Mutations in a nanobody directed at an anti-sigma factor antagonist

The target is an anti-sigma factor antagonist from an Armatimonadota bacterium: MNLRVEVDRDMPSPEMVIVRVEGEVDVYTSPRLKQEIVEQLNDGKTRIIVDLNSVEYLDSTALGVLIGGLKRARERGGDLQLICNNARILRIFEITGLTRIFQIHRSREEALAAPR

The starting binder is a 118-residue nanobody (VHH), numbered sequentially rather than by an antibody scheme: QVQLVQSGGGLVQAGGSLRLSCAASVRIPRILVMGWYRQAPGKQRELVADIFGADFTDYADSGKGRFTISRDNAKNTVYLQMNRLKPEDTAVYYCHALSSRGRGELAWGQGTQVTVSS

The two are predicted to dock like this:
Amino acid sequence: MNLRVEVDRDMPSPEMVIVRVEGEVDVYTSPRLKQEIVEQLNDGKTRIIVDLNSVEYLDSTALGVLIGGLKRARERGGDLQLICNNARILRIFEITGLTRIFQIHRSREEALAAPR
Amino acid sequence: QVQLVQSGGGLVQAGGSLRLSCAASVRIPRILVMGWYRQAPGKQRELVADIFGADFTDYADSGKGRFTISRDNAKNTVYLQMNRLKPEDTAVYYCHALSSRGRGELAWGQGTQVTVSS
Repeated sequence: MNLRVEVDRDMPSPEMVIVRVEGEVDVYTSPRLKQEIVEQLNDGKTRIIVDLNSVEYLDSTALGVLIGGLKRARERGGDLQLICNNARILRIFEITGLTRIFQIHRSREEALAAPR
Repeated sequence: QVQLVQSGGGLVQAGGSLRLSCAASVRIPRILVMGWYRQAPGKQRELVADIFGADFTDYADSGKGRFTISRDNAKNTVYLQMNRLKPEDTAVYYCHALSSRGRGELAWGQGTQVTVSS
């Protein structure tokens, strides 16, 4: 199992952060992603952007972590958004209906250009 | 706005079971996230379980294997079956719903006390 989580704070505003995820997000690795999201929210980030473009595999446990992060962000008046241009991973969000819950950008440039 | 009405709860001995119910006042779209949080005295509110999409579920570790969330779409109702209850499960349990993206709000139920005696 191989998961890397990298945080990028070089953002246009101080409340934003990009959390880049690489590899497989499943029952064994998702606690690490959850921990990072919680840490960023506790650090005062109110707009968390999770970059999934390097994710090779994502299961229902991973979806639960993302939904939990979204709820935590919204309780604080913020949001959790996604970056994903991988059609196979995007399909997971489409078939579960989660595209109606998450704002999904195709690139970092698109995410950074978007209004809140 | 969705209004959530909770039922169930009460006093039960350790090892017992309870089923919590949460009925929505209006039809909830199938992709809406619903579930429960709980808050024990002196502690922060914590997630217990969520159900979303086509009956995907997510459980907090504290109740995993003992608690089961389910949904009856015909009744606009979500259930939490709680088995092998422990005194540590004593808390007020709040039903919640998360609406579509954008500025949708978390809707909360009124809260239901669950007390587990040793």

The site is largely helical, comprising the target's Ser60 to Glu75 stretch and a neighbouring patch from Thr96 to Ile101. Initially, binder Val33 and Phe52 rest against target Ile67, while binder Asp50 and Arg45 form salt bridges with target Lys71 and Glu75, respectively. All structures and binding effects described here are computed, not measured. Mutations always refer to the binder, and each trial is compared with the incumbent, the best design up to that point.

Trial 1 is D58N+G102S. Asp58, in CDR2, lies against target Gly64, and Gly102, in CDR3, grazes target Arg74. Predicted affinity decreases. The variant cannot be placed reliably, so no new contacts can be read. Losing a negative charge near a basic surface may be responsible, as may reduced loop flexibility.

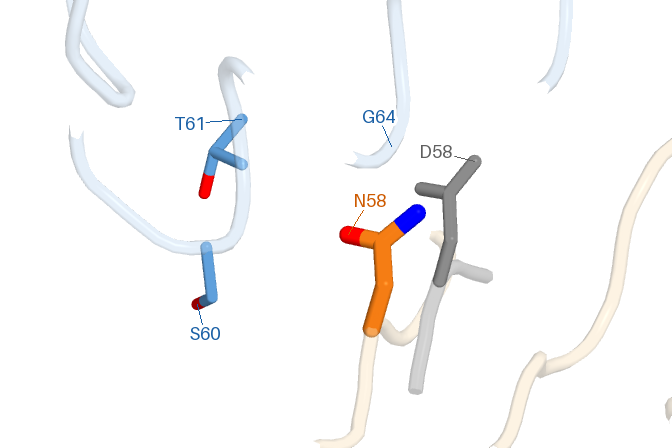
D58N near target Ser60, Thr61 and Gly64, with the old side chain in gray, the new one in orange and target residues in blue. Dashes in these pictures mark polar contacts in a single prediction; the text counts only contacts that most of the models share.

Trial 2, R101Y+L106R, alters CDR3, where Arg101 has no stable partner and Leu106 leans on target Glu75. The pair is predicted to be severely damaging, and the binding mode becomes uncertain. Arginine might seem suited to Glu75, but it also brings positive charge toward target Lys71 and Arg74, which could outweigh any attraction.

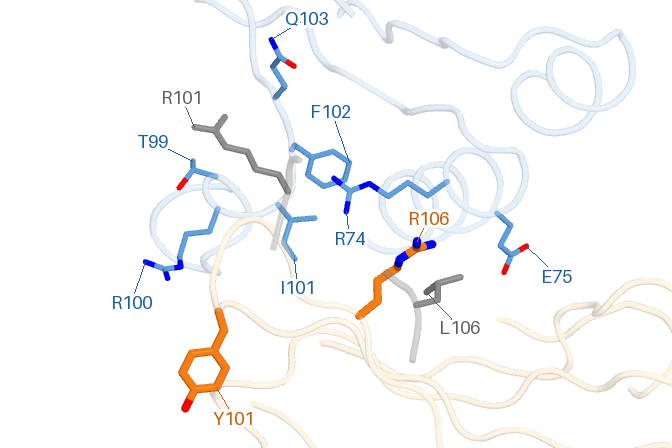
R101Y+L106R with target Arg74, Glu75 and Thr99 to Gln103.

Trial 3 combines D58Q+S100L. Asp58 again starts beside target Gly64, while CDR3 Ser100 brushes target Arg100 and Ile101. This variant comes out behind in the prediction, without a dependable pose. Neutralizing position 58 is a possible cause shared with trial 1, although leucine may also be too bulky for the CDR3 loop.

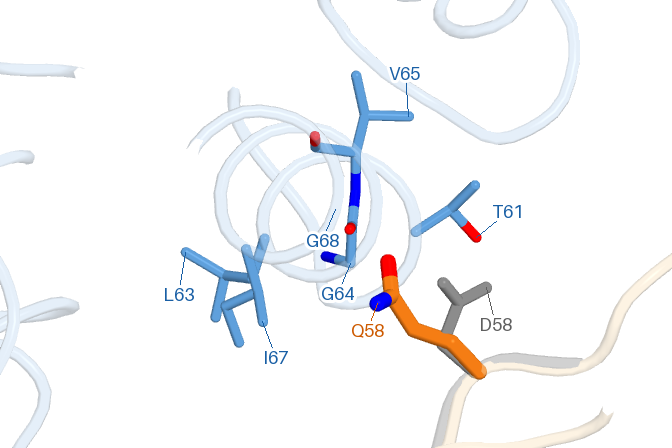
D58Q, laid onto the incumbent's pose, with target Thr61, Leu63, Gly64, Val65, Ile67 and Gly68.

In trial 4, I31W+G104R, the residues replaced are CDR1 Ile31, which contacts target Gly97 and Arg100, and CDR3 Gly104, which just reaches target Arg74. Predicted affinity falls sharply. No trustworthy complex emerges; tryptophan may crowd the site's edge, or the added arginine may repel Arg74.

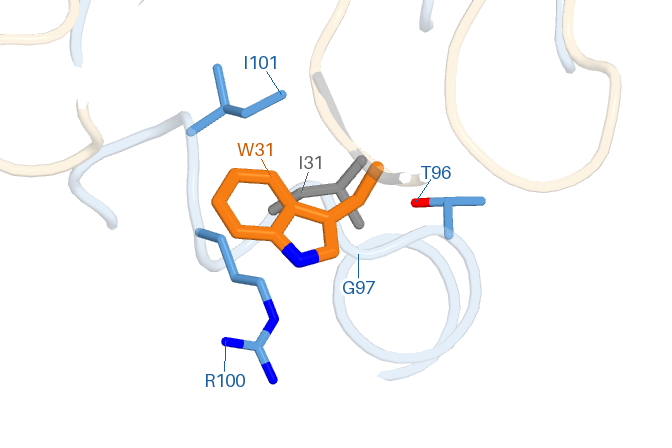
I31W beside target Thr96, Gly97, Arg100 and Ile101.

Trial 5 tests A54G+S100N. Ala54, in CDR2, has no consistent target contact, and Ser100 is the marginal neighbour of target Arg100 and Ile101. The changes are predicted to be tolerated, with essentially no net effect, and the incumbent stays. Gly54 remains uninvolved and Asn100 only skims target Arg100. Binder Leu32 gains target Ile101 as binder Ile31 releases target Arg100, perhaps an even exchange.

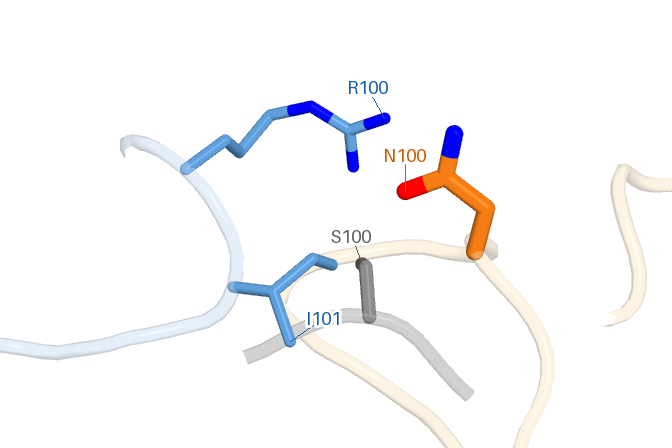
S100N near target Arg100 and Ile101, with the old binder laid onto the new pose.

Trial 6 is D58E+L98F, replacing Asp58 next to target Gly64 and CDR3 Leu98 against target Lys71. The combination is expected to hurt. In a shifted pose, Glu58 forms salt bridges with target Lys34 and Arg72, and Phe98 meets target Ile67, Leu70 and Lys71. However, binder Val33 loses target Ile67 and binder Phe52 loses target Leu63. The larger side chains may gain their contacts by displacing others.

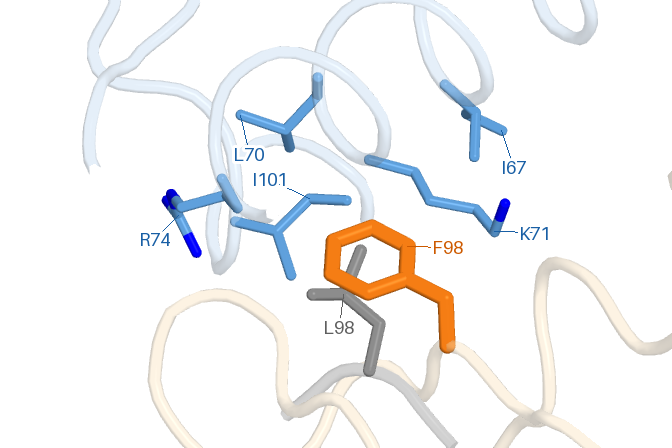
L98F among target Ile67, Leu70, Lys71, Arg74 and Ile101.

Trial 7, A54G+S100G, returns to the noncontacting Ala54 and to Ser100 at the fringe of target Arg100 and Ile101. Predicted affinity increases, and this design becomes the incumbent. The Gly100 backbone hydrogen-bonds to target Arg74, binder Gly53 makes a main-chain hydrogen bond with target Thr96, and binder Leu32 settles on target Arg100 and Ile101. Since trial 5 also carries A54G, the difference between them lies at position 100, where glycine may let the loop approach more closely than asparagine does.

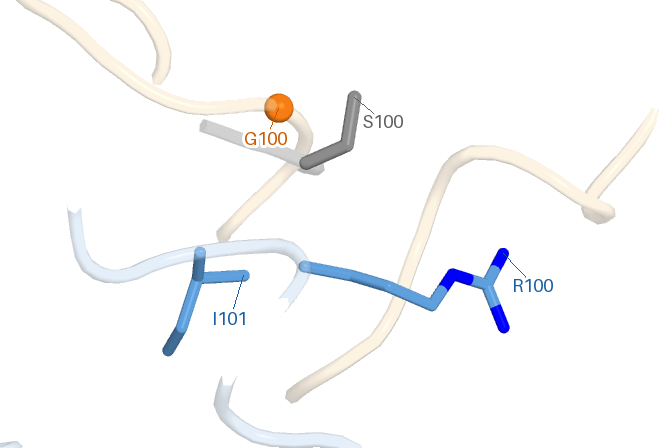
S100G near target Arg100 and Ile101.

Trial 8 introduces G100S+R103N. Gly100 holds its backbone bond to target Arg74; CDR3 Arg103 bonds to the backbone of target Gly77 and touches Gly78, but lies near the like-charged Arg116. The variant comes out behind in the prediction. The backbones of binder Asn103 and Gly104 now engage Arg74 in place of those of residues 99 and 100. This rearrangement and the loss of the arginine's contacts may cost more than the relief of repulsion returns.

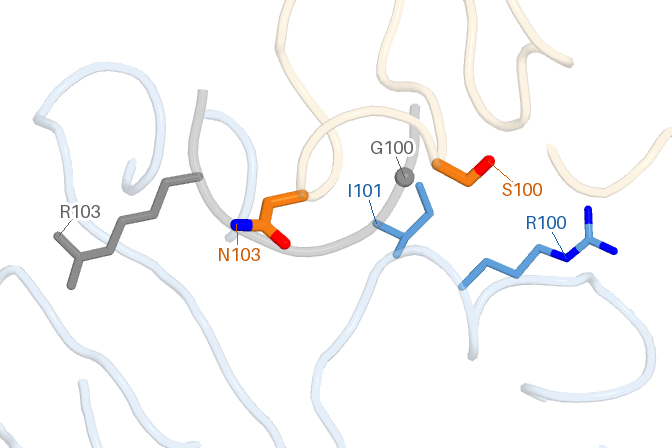
G100S+R103N with target Arg100 and Ile101, the old binder laid onto the new pose.

Trial 9, L32M+L98V, changes CDR1 Leu32, which rests on target Arg100 and Ile101, and Leu98, which rests on target Lys71 and Arg74. A large decrease in affinity is predicted, and the pose is unresolved. Both replacements are hydrophobic, so shape may be the issue: valine is shorter than leucine and branches closer to the backbone.

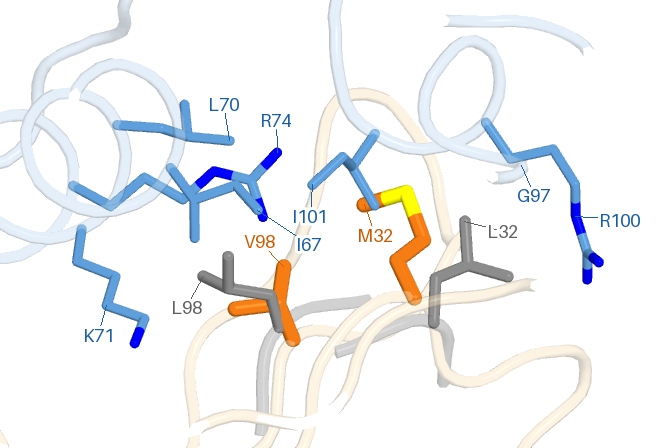
L32M+L98V, laid onto the incumbent's pose, with target Ile67, Leu70, Lys71, Arg74, Gly97, Arg100 and Ile101.

Trial 10 applies L98P+S99I to Leu98, against target Lys71 and Arg74, and to Ser99, whose backbone bonds to Arg74. These mutations are expected to hurt considerably. The pose moves, both new residues make only glancing contact, and binder Leu32 leaves target Arg100 and Ile101. Proline's constrained backbone and short reach plausibly disturb the base of CDR3.

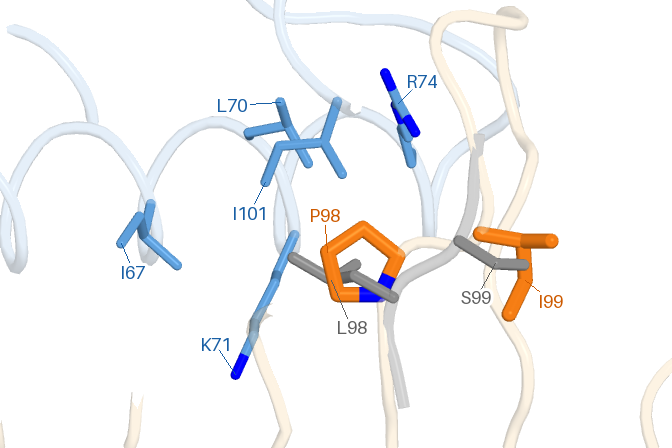
L98P+S99I with target Ile67, Leu70, Lys71, Arg74 and Ile101.

Trial 11 is D58P+L98I. Asp58 now has only a faint contact with target Gly64, while Leu98 still lies on target Lys71 and Arg74. Predicted affinity drops steeply, and no credible placement is found. Even leucine's isomer may fit poorly here, although proline could independently distort the strand at position 58.

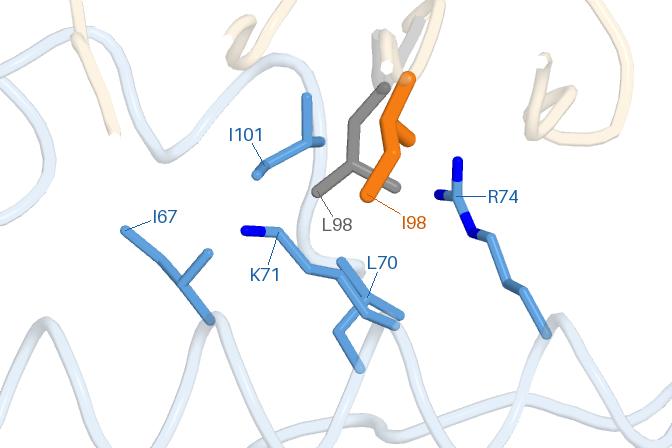
L98I, laid onto the incumbent's pose, with target Ile67, Leu70, Lys71, Arg74 and Ile101.

Trial 12, D58Y+R103Q, replaces Asp58, just within reach of target Gly64, and Arg103, which contacts target Gly77 and Gly78. The variant finishes far behind in the prediction. It adopts a different binding mode, with Tyr58 against target Arg100 and Gln103 lacking a steady partner. Removing these charges may weaken the preference for the original orientation.

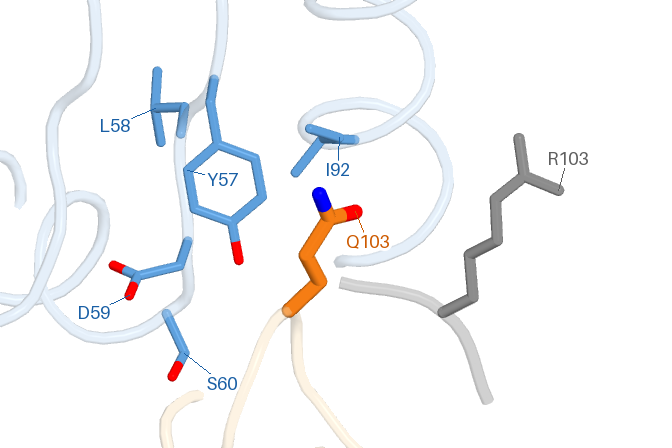
R103Q with target Tyr57, Leu58, Asp59, Ser60 and Ile92, the old binder laid onto the new pose.

Trial 13 makes G53P+G100P, at glycines whose backbones bond to target Thr96 and Arg74, respectively. The substitutions are predicted to be damaging. Both bonds disappear as the pose shifts, and new contacts from binder Tyr37 to target Glu75 apparently do not compensate. Proline lacks an amide hydrogen and restricts backbone angles, either of which could explain the loss.

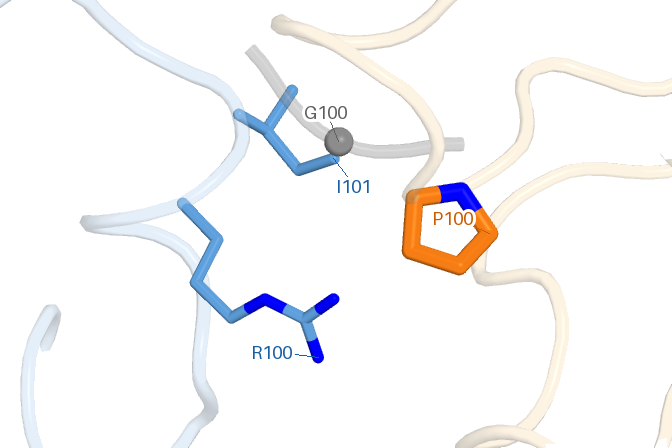
G100P near target Arg100 and Ile101, with the old binder laid onto the new pose.

Trial 14, D55G+F56T, concerns CDR2, where Asp55 has no lasting contact and Phe56 lies on target Ile95 and Thr96. The pair is predicted to be advantageous and joins the incumbent. Neither new residue engages the target, and binder Gly53 loses its bond to Thr96. In the shifted pose, however, binder Val33 gains target Lys71, Tyr37 gains Glu75 and Phe52 gains Gly64. A smaller loop tip may let the nanobody sit better on the helix, though the contacts alone do not establish this.

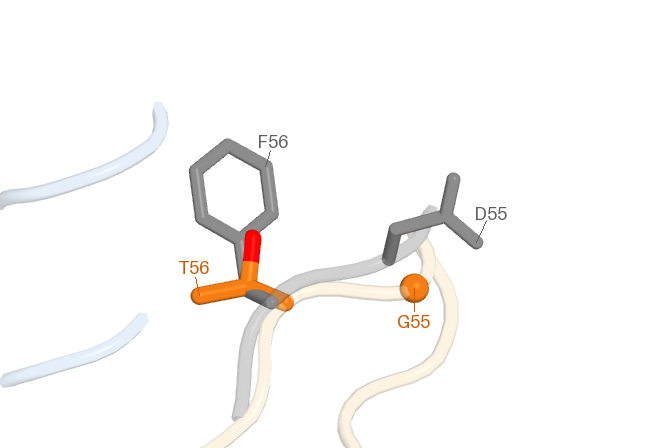
D55G+F56T, with the old binder laid onto the new pose and no target residue near enough to be drawn.

Trial 15 tests L32Y+L98E. Leu32 now contacts target Ile101, and Leu98 contacts target Leu70 and Lys71. Predicted affinity decreases greatly, leaving no well-defined pose. Although glutamate could pair with Lys71, it would place a charge against nonpolar Leu70, and the tyrosine hydroxyl might also be awkward to bury.

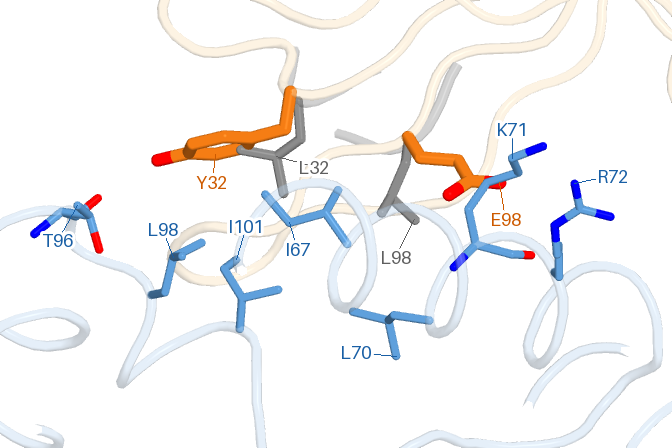
L32Y+L98E, laid onto the incumbent's pose, with target Ile67, Leu70, Lys71, Arg72, Thr96, Leu98 and Ile101.

Trial 16 is L32F+G100S. Leu32 rests on target Ile101, and Gly100 by now only brushes target Arg100 and Ile101. The variant comes out ahead in the prediction and replaces the incumbent. Phe32 spans target Ile67, Gly97, Leu98 and Ile101, while binder Arg30 and Arg45 gain hydrogen bonds to the backbones of target Thr96 and Glu75, respectively. Ser100 remains as peripheral as the glycine was, so better filling of the hydrophobic patch is the likelier explanation, although L32F is not tested alone.

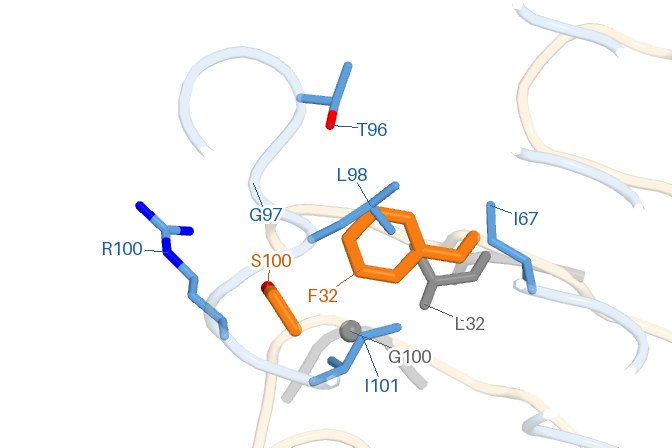
L32F+G100S with target Ile67, Thr96, Gly97, Leu98, Arg100 and Ile101.

The best design overall is that of trial 16, which carries L32F+A54G+D55G+F56T, with position 100 back to serine: QVQLVQSGGGLVQAGGSLRLSCAASVRIPRIFVMGWYRQAPGKQRELVADIFGGGTTDYADSGKGRFTISRDNAKNTVYLQMNRLKPEDTAVYYCHALSSRGRGELAWGQGTQVTVSS

It is predicted to bind far better than the starting nanobody, and its interface is modelled with confidence.

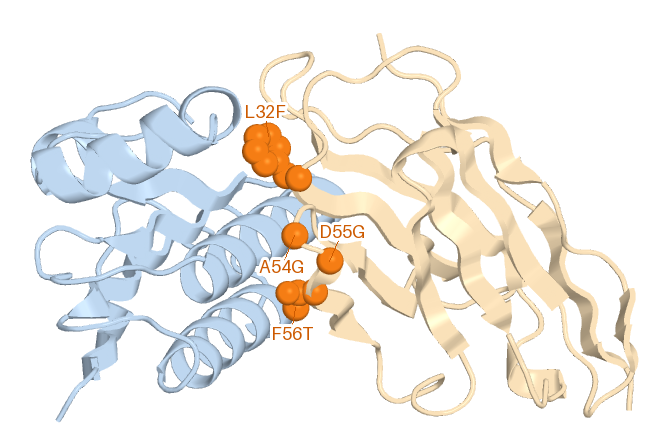
The final complex, with the target in pale blue, the binder in pale orange and side chains that differ from the start as orange spheres.

The predictions favor a binder that covers the nonpolar surface around target Ile67, Leu70, Leu98 and Ile101, using phenylalanine at binder positions 32 and 52, valine at 33 and leucine at 98. Complementary polar groups surround this core: binder Asp50 and Tyr37 meet target Lys71, binder Arg45 pairs with target Glu75, and binder Asp58 ends up bridging target Lys34 and Arg72. Leu106 rests on the same helix, and the CDR3 backbone at 103 and 104 bonds to target Arg74. Small residues are favored at binder positions 54 to 56, and glycine or serine at 100.

The predictions argue against replacing binder Leu98 or Asp58, since every variant doing so falls behind, and against prolines in the contacting loops or added arginines at 104 and 106. These cautions all rest on paired mutations, so the cost of any single change remains an inference.